# Antibody recognition of an Actinomyces DUF6054 family protein

The target is a DUF6054 family protein from Actinomyces: MSVYIRSLKGPYDELLPFLTASIVGRSISASEEPSADVSTAAGRVAVRAFERYSWAGSNRVGMTLTAVEDGDAVHVVGITVGGSQAVFMKINTFGEDAFLETLINACAAWESKHGVLPQR

The starting antibody Fv, numbered sequentially along each chain (H: heavy, L: light, target residues unprefixed), is: VH: QVQLVQSGAEVRKPGASVTVSCKTSGYTFTSYYIVWVRQAPGQGLEWMGVIDPKSGNTYFAQKFKGRVTLTRDTSTSTVFMELSSLRSDDTAIYYCARAGYSGDDYYDDGPLDFWGQGTLVTVSS VL: DIVMTQSPLSLPVTPGEAASISCRSSQSLVTKNGYNLLDWYLQKPGQSPQLLIYLASNRYTGVPHRFSGSGSGTEFTLKISRVEAEDVGVYYCMQGLLGLTFGQGTKVEIK

Co-folded model of the target and the binder:
């Protein structure tokens, strides 16, 4: 299980579709699962889920994306898991880091075009 | 240009081990998986296992678990395949191959787009 | 394991003729989003395999247009519209859904 956290420039309405499209577009077998959206007084929160095949590990790999709107910034959390094919043991983690890299690279591409969020 | 260059032919006795190297060039070594496939004389192709050169993580076909070790050296862009407890039916040409979709998707398990020249390993008493 | 079965295993052809190679899998190779994880390789005499077709129907870079792939699910076909002398060799299909499994190969040769 791997985790990635990054704070990015908004706007939320452009960043979220860009990240989700990048994740499914950077992997032939990737698909988006059911999603959720929550609105609060402080901003919006999106939860997105994805999975793809890893023939190398004979397995499916999952990833969640959480995006939290915070004014002009968006906090992004990616978490990957694998090994759902082994009914009683999750011993195969092959491909988790590679799937998370699709999100990491999408975030880097966004920053290249829109700039890096100033440090606080 | 992408190249995978393997070490030379090997002869071994049953029970020994052999190591075949696969030196890559012409692309970012850590961006693509390396797969090992073998071909016994007059036979088809058989997948053995895969290594992720970035992490060093490996996965093996069930037939080869316990006998195959894959390692890499990122400073030389080289993958090593070691096969232990050799038997006469391990006589084969061993290939390394790069897995992925050209140009943009390291993290998809894609097709085998570039192959090494093959290394003949002969196991005889 | 997914079993891949090719037919024919031997295919003598006259130059300029069309050739057709079948590949059948023991289970569907279709992903949830509609991709068929089936590739084709050519191994010319004395050479390493080379990629021809990926995802059932996409020609790899530099592969001549006389090569085409088709099929879905469990049944796949590689066609060569006009066989040339350089096309001789053994053709393999490979599934990439659960591990990697190759078909037995189809030897194409000039008669």
């Amino acid at each position: 299980m791997s985790v990635y956290i990054r704070s990015l420039k908004g706007p939320y309405d452009e960043l979220l579709p860009f990240l989700t499209a990048s994740i499914v577009g950077r992997s032939i077998s990737a698909s988006e699962e059911p999603s959720a959206d929550v609105s609060t007084a402080a901003g919006r929160v999106a939860v997105r889920a994805f999975e793809r095949y890893s023939w190398a590990g004979s397995n499916r790999v999952g990833m969640t994306l959480t995006a939290v709107e915070d004014g002009d910034a968006v906090h992004v959390v990616g978490i990957t898991v694998g090994g759902s094919q082994a009914v009683f043991m999750k011993i195969n983690t092959f491909g988790e880091d590679a799937f998370l890299e699709t999100l990491i690279n999408a975030c880097a591409a966004w920053e290249s075009k829109h700039g890096v969020l100033p440090q606080r | 240009q992408v190249q995978l260059v393997q070490s030379g032919a090997e002869v071994r006795k049953p029970g020994a081990s052999v190591t075949v190297s696969c030196k890559t060039s012409g692309y970012t070594f850590t961006s693509y998986y390396i797969v090992w496939v073998r071909q016994a004389p007059g036979q088809g192709l058989e997948w053995m296992g895969v290594i992720d050169p970035k992490s060093g993580n490996t996965y093996f076909a069930q037939k080869f678990k316990g006998r195959v070790t894959l390692t890499r050296d990122t400073s030389t862009s080289t993958v090593f395949m070691e096969l232990s407890s050799l038997r006469s039916d391990d006589t084969a040409i061993y290939y390394c191959a790069r897995a992925g979709y050209s140009g943009d998707d390291y993290y998809d398990d894609g097709p085998l787009d570039f192959w090494g020249q093959g290394t003949l390993v002969t196991v005889s008493s | 394991d997914i079993v891949m079965t090719q037919s024919p295993l031997s295919l003598p052809v006259t130059p300029g003729e069309a050739a057709s190679i079948s590949c059948r899998s023991s289970q569907s190779l279709v992903t949830k989003n509609g991709y068929n994880l089936l590739d084709w390789y050519l191994q010319k005499p004395g050479q390493s395999p080379q990629l021809l077709i990926y995802l059932a129907s996409n020609r790899y870079t530099g592969v001549p247009h006389r090569f085409s792939g088709s099929g879905s699910g469990t049944e796949f076909t590689l066609k060569i519209s006009r066989v040339e002398a350089e096309d001789v060799g053994v053709y393999y299909c490979m599934q990439g859904l659960l591990g990697l499994t190759f078909g037995q190969g189809t030897k194409v040769e000039i008669k």

All structures and binding changes described here are computed predictions, not experimental observations.

## 1. H:V50Y/H:G110A

H:V50, in CDR-H2, rests against A56 and F94, while H:G110, in CDR-H3, grazes W55. With both mutations applied, predicted binding is reduced, and the starting design remains the incumbent. The variant cannot be placed reliably on the target. One possibility is that tyrosine crowds a space suited to valine.

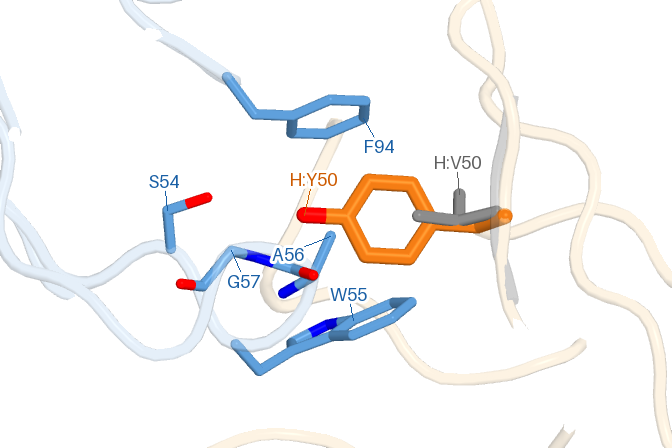
H:V50Y overlaid on the incumbent's pose near W55, A56 and F94, with the old side chain gray, the new one orange and target residues blue. Throughout, dashed lines are the polar contacts of just the one model drawn; the text counts only contacts that most of the models share.

## 2. H:Y59F/H:Y107F

H:Y59, in CDR-H2, covers A56, G57, N92 and F94, and H:Y107, in CDR-H3, meets T102. The prediction is essentially unchanged binding, so the incumbent stays. Both phenylalanines keep these contacts. H:F59 adds S58, while H:F107 touches R26 and forms a backbone hydrogen bond with it. Neither hydroxyl appears essential.

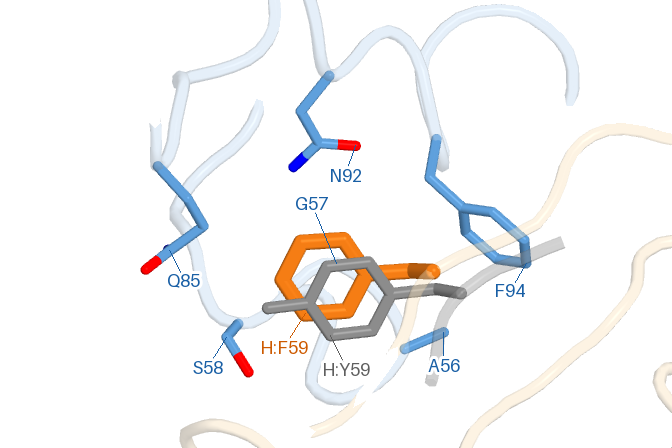
H:Y59F beside A56, G57, S58, N92 and F94.

## 3. H:D52I/H:D109L

H:D52, in CDR-H2, lies against F94. H:D109, in CDR-H3, hydrogen-bonds to S54 and the backbone of W55 and A56. In brief, the modelled result is far worse, and the pair is dropped. No dependable pose emerges. Leucine cannot accept those hydrogen bonds, but losing either aspartate could be responsible.

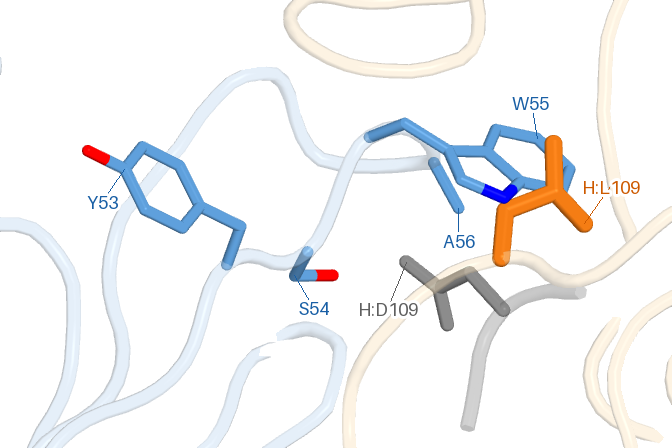
H:D109L overlaid on the incumbent's pose near S54, W55 and A56.

## 4. H:Y107N/L:L100F

H:Y107 contacts T102, and L:L100, in CDR-L3, sits against W55. This variant is predicted to bind more loosely than the incumbent and is set aside. Its placement is uncertain, although a rigid phenyl ring may fit beside W55 less readily than leucine does.

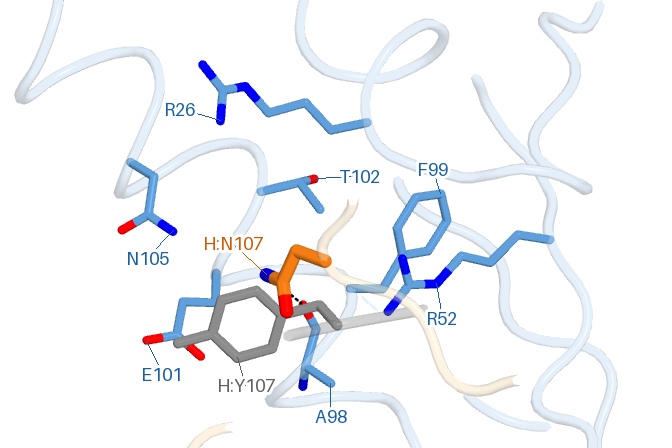
H:Y107N with R26, R52 and T102.

## 5. H:G110R/L:L97N

H:G110 lies at the edge of W55, while L:L97, in CDR-L3, leans on Y53. Were the binder to take on both mutations, little change in binding would be expected, and neither is kept. H:R110 settles against W55, but L:N97 leaves Y53, H:A99 loses W55 and H:Y101 loses I28. Gains and losses plausibly cancel.

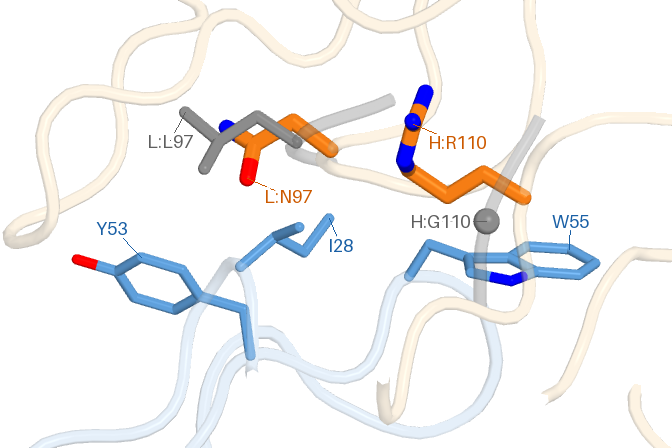
L:L97N and H:G110R with I28, Y53 and W55.

## 6. H:Y106F/H:Y107D

Within CDR-H3, H:Y106 has no persistent target partner, and H:Y107 touches T102. With these mutations applied, computed binding is enhanced, and the variant becomes the incumbent.

H:F106 now lies against S27 and I28. H:D107 forms a salt bridge and a backbone hydrogen bond with R26, and also hydrogen-bonds to T102. A carboxylate beside arginine and a nonpolar ring beside isoleucine are both sensible matches. Variant 2 reached the R26 backbone without apparent benefit, which suggests that the charge or the new ring contact matters more.

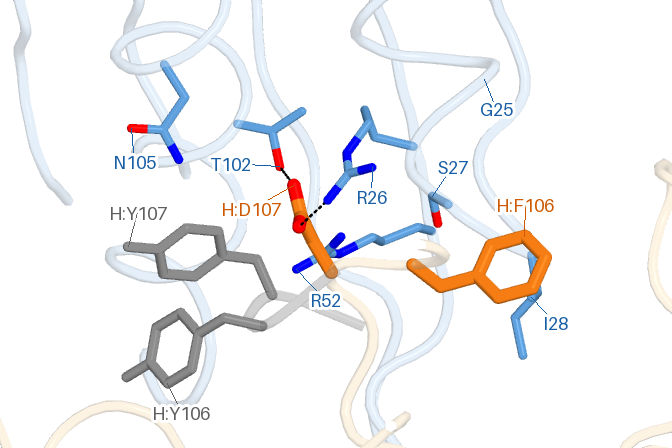
H:Y107D and H:Y106F with R26, S27, I28 and T102.

## 7. H:Y101I/L:G96M

H:Y101, in CDR-H3, contacts I28, and L:G96, in CDR-L3, only brushes W55. The prediction is reduced binding, so the incumbent stands. L:M96 reaches W55, but H:I101 disengages, H:D108 no longer rests on I28, and H:D107 loses its bond to T102. Added bulk at the tryptophan seems not to compensate for a disturbed CDR-H3.

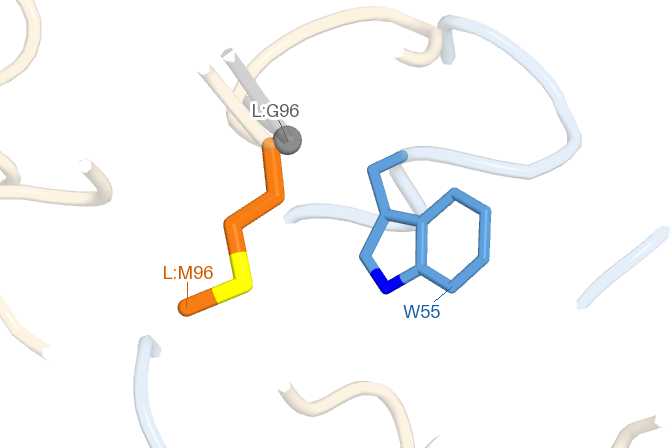
L:G96M beside W55.

## 8. H:Y101N/L:Y35I

H:Y101 and the CDR-L1 residue L:Y35 both flank I28. In a word, the computed outcome is worse, and the mutations are discarded. With no trustworthy pose, the explanation is tentative: removing both aromatic rings may leave the hydrophobic I28 poorly covered.

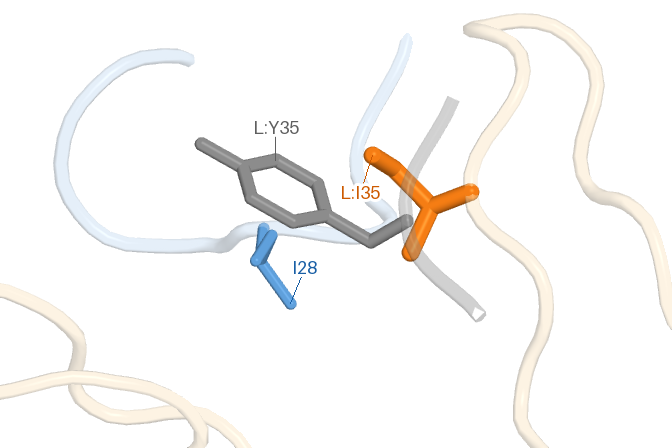
L:Y35I with I28.

## 9. H:V35Y/L:L100V

H:V35, in CDR-H1, and L:L100 both bear on W55. This pair registers as looser than the incumbent in the prediction and is not retained. Each replacement merely skims W55, and H:A99 loses it too. Enlarging one wall while shrinking another probably spoils the fit around the indole ring.

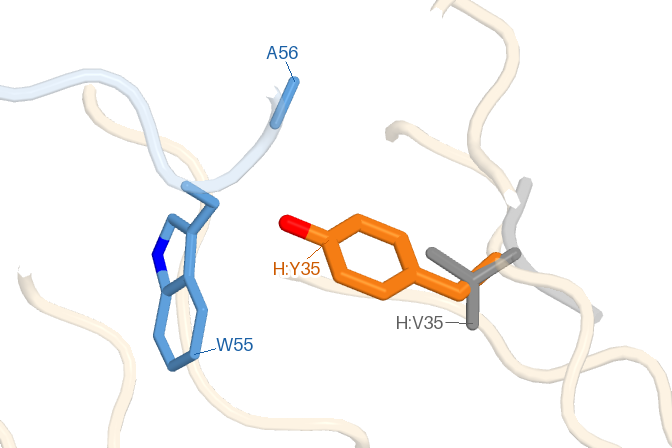
H:V35Y beside W55 and A56.

## 10. H:D108N/H:D109T

In CDR-H3, H:D108 hydrogen-bonds to S27 and the I28 backbone, and H:D109 to S54 and the backbone of W55 and A56. Were these mutations adopted, a large loss of binding would be expected, so the incumbent holds. The complex has no reliable geometry. Both replacements are polar but neutral, suggesting that aspartate's charge or shape matters at one or both positions.

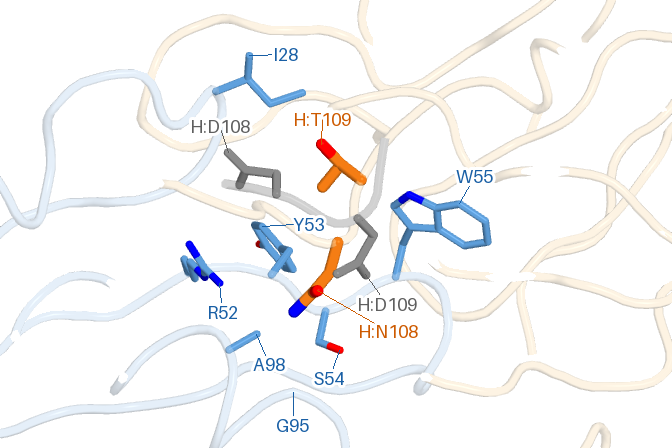
H:D108N and H:D109T with I28, R52, S54 and W55.

## 11. H:G103D/H:G110P

H:G103, in CDR-H3, makes no lasting contact, while the incumbent's H:G110 backbone hydrogen-bonds to W55. With both glycines replaced, predicted binding is enhanced, giving a new incumbent.

H:P110 nestles against W55, which also gains contact with H:Y33 and a hydrogen bond from the H:D108 backbone. H:N57 bonds to D97. In exchange, H:Y101 leaves I28, and the bonds from H:D107 to T102 and H:D109 to S54 lapse. Proline may stiffen the loop while offering the indole a nonpolar surface. H:D103 stays clear of the target but could help indirectly.

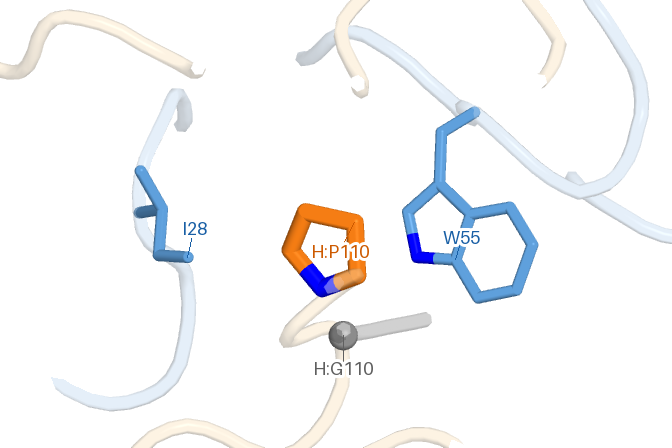
H:G110P with I28 and W55.

## 12. H:D52N/H:D113A

H:D52 touches F94 and sits near the similarly charged E101, whereas H:D113, at the base of CDR-H3, has no stable contact. The prediction is greatly reduced binding, and the pair is rejected. H:N52 still touches F94 and H:A113 remains uninvolved, so the contacts do not explain the loss. An effect on loop conformation or overall charge is possible.

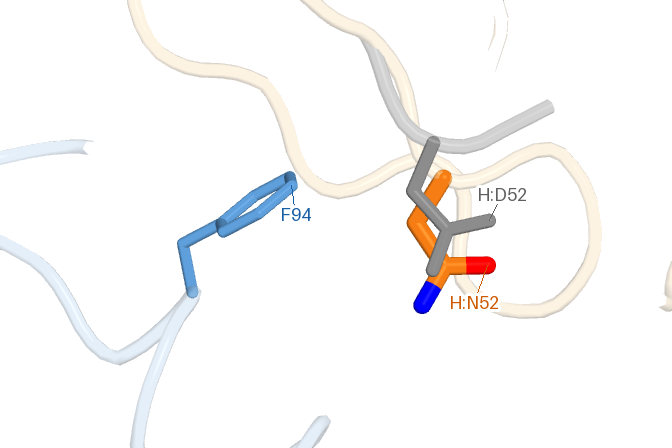
H:D52N beside F94.

## 13. H:P110G/L:N33K

H:P110 rests on W55, and L:N33, in CDR-L1, hydrogen-bonds to the backbone of I28 and A30. Summed up in a word, the prediction is worse, leaving the incumbent in place.

L:K33 bonds instead to the backbone of V24 and S27. With glycine back, the contacts surrendered in variant 11 return, but H:Y33 loses W55, H:N57 loses D97, and H:D108 loses a salt bridge to R52. This reversal points toward proline's removal, although the mutations are not tested separately.

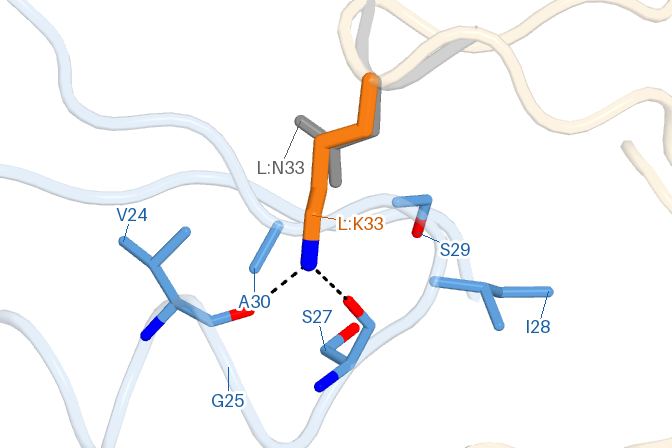
L:N33K with V24, S27, I28 and A30.

## 14. H:P111S/L:N33K

H:P111, in CDR-H3, has no regular target partner, and L:N33 again starts out bonded to the I28 and A30 backbone. This variant is predicted to bind more tightly than the incumbent and replaces it.

L:K33 hydrogen-bonds to the V24 and S27 backbone and lies along V24 and S29. H:S111 stays off the target, while H:D107 regains T102. Lysine's long reach and ammonium group plausibly suit these backbone carbonyls. Because variant 13 carries the same lysine, the difference appears to lie in CDR-H3: keeping H:P110, introducing H:S111, or both.

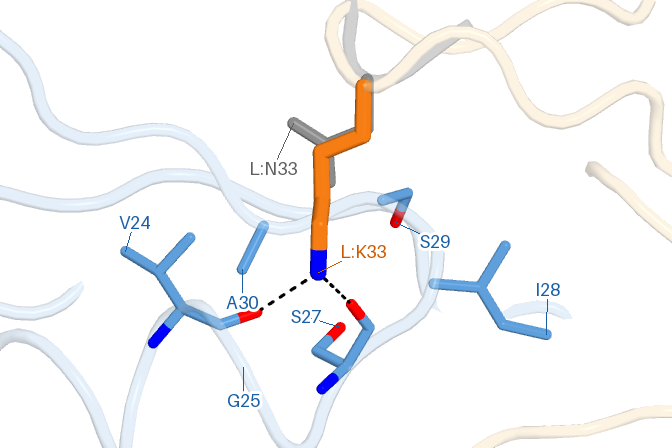
L:N33K with V24, S27 and S29.

## 15. H:F106V/L:G99S

H:F106 covers S27 and I28, and L:G99, in CDR-L3, shares a backbone hydrogen bond with W55. Were the binder to take on this pair, the expected result would be weaker binding, so it is not kept. L:S99 preserves the bond, but H:V106 shifts to R26, and H:D107 loses its hydrogen bonds to R26 and T102. The short, branched valine may position its neighbor less well.

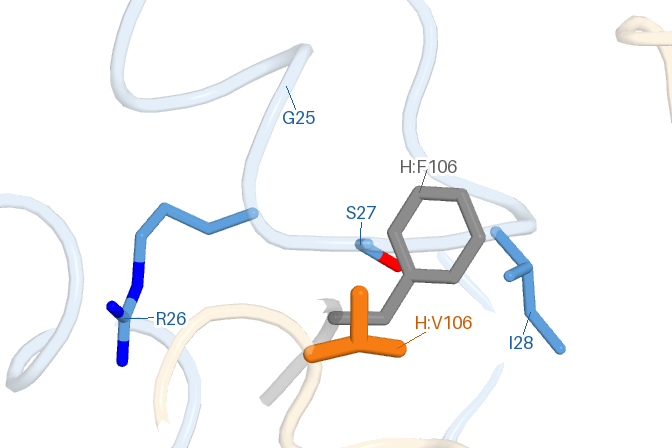
H:F106V with R26, S27 and I28.

## 16. H:F106Y/L:L100F

H:F106 adjoins S27 and I28, and L:L100 borders W55. With both mutations applied, modelled binding falls sharply, and the incumbent remains. The new rings keep the same partners, yet H:D107 no longer leans on R26 or bonds to T102. These modest changes only partly explain so large a drop. L:L100F also features in the unfavorable variant 4, and H:F106Y undoes part of variant 6, so either could contribute.

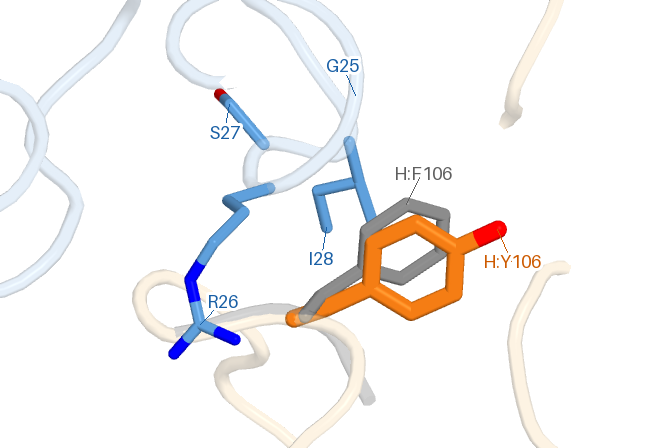
H:F106Y with R26, S27 and I28.

## 17. H:F106D/L:T31I

H:F106 meets S27 and I28, while L:T31, in CDR-L1, touches S29 and hydrogen-bonds to the I28 backbone. The prediction is much weaker binding, and the variant is dropped.

H:D106 keeps its partners and bonds to the I28 backbone. L:I31 touches I28, S29 and Y53 but lacks threonine's hydroxyl. H:D108 loses its R52 salt bridge, and H:D107 its bond to T102. Placing another charge in an acidic loop, against nonpolar I28, may cost more than the new contacts return.

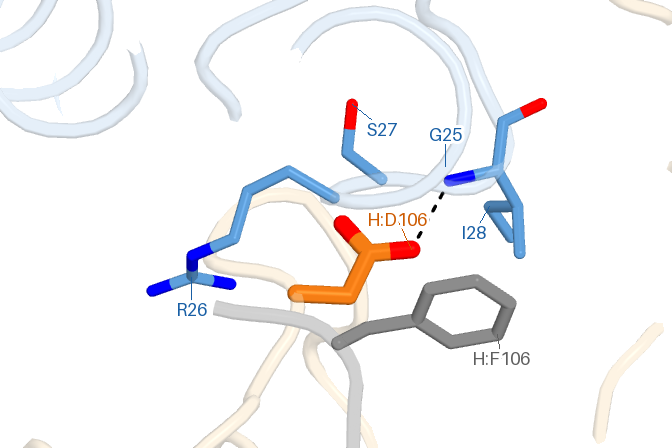
H:F106D with R26, S27 and I28.

## The resulting design

Variant 14 is the best overall, carrying H:G103D/H:Y106F/H:Y107D/H:G110P/H:P111S/L:N33K. It is predicted to bind far better than the starting design, with moderate confidence in the modelled interface.

Its sequence is: VH: QVQLVQSGAEVRKPGASVTVSCKTSGYTFTSYYIVWVRQAPGQGLEWMGVIDPKSGNTYFAQKFKGRVTLTRDTSTSTVFMELSSLRSDDTAIYYCARAGYSDDDFDDDPSLDFWGQGTLVTVSS VL: DIVMTQSPLSLPVTPGEAASISCRSSQSLVTKKGYNLLDWYLQKPGQSPQLLIYLASNRYTGVPHRFSGSGSGTEFTLKISRVEAEDVGVYYCMQGLLGLTFGQGTKVEIK

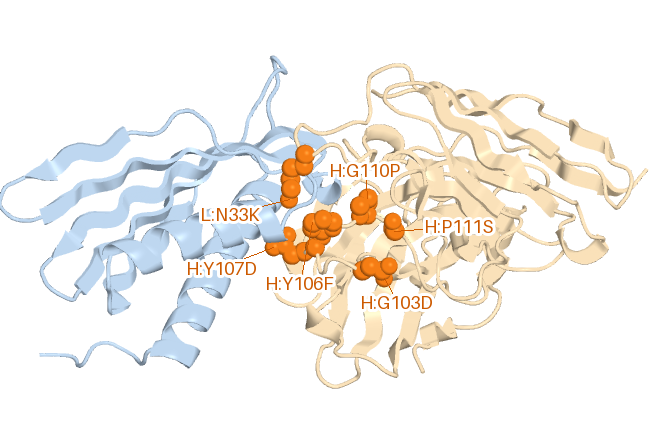
The whole final complex, with the target pale blue, the binder pale orange and side chains that differ from the start as orange spheres.

## What the target wants from a binder

The predictions favor a snug, largely nonpolar enclosure for W55. H:Y33, H:V35, H:V50, H:A99, H:P110 and L:L100 line it, and L:G99 pairs with the tryptophan's backbone. Nearby, H:Y33 and H:V50 also cover A56 and F94, and either tyrosine or phenylalanine appears acceptable at H:59.

Along the stretch from V24 to S29, they favor phenylalanine at H:106 and tyrosine at L:35 against I28, with L:T31 and L:K33 hydrogen-bonding to the backbone. Aspartates at H:107 and H:108 engage the same stretch, and both form salt bridges with R52 in the final model. H:K54 and L:K32, never varied here, pair with E101 and E33 respectively.

Because the mutations come in pairs, the cautions are inferences. The predictions disfavor aromatic bulk at H:35, H:50 or L:100, replacement of H:F106, and, especially strongly, variants that remove the aspartates at H:52, H:108 or H:109. Extra contacts alone are a poor guide: the favored designs add them while keeping W55 enclosed and the acidic CDR-H3 seated against the target.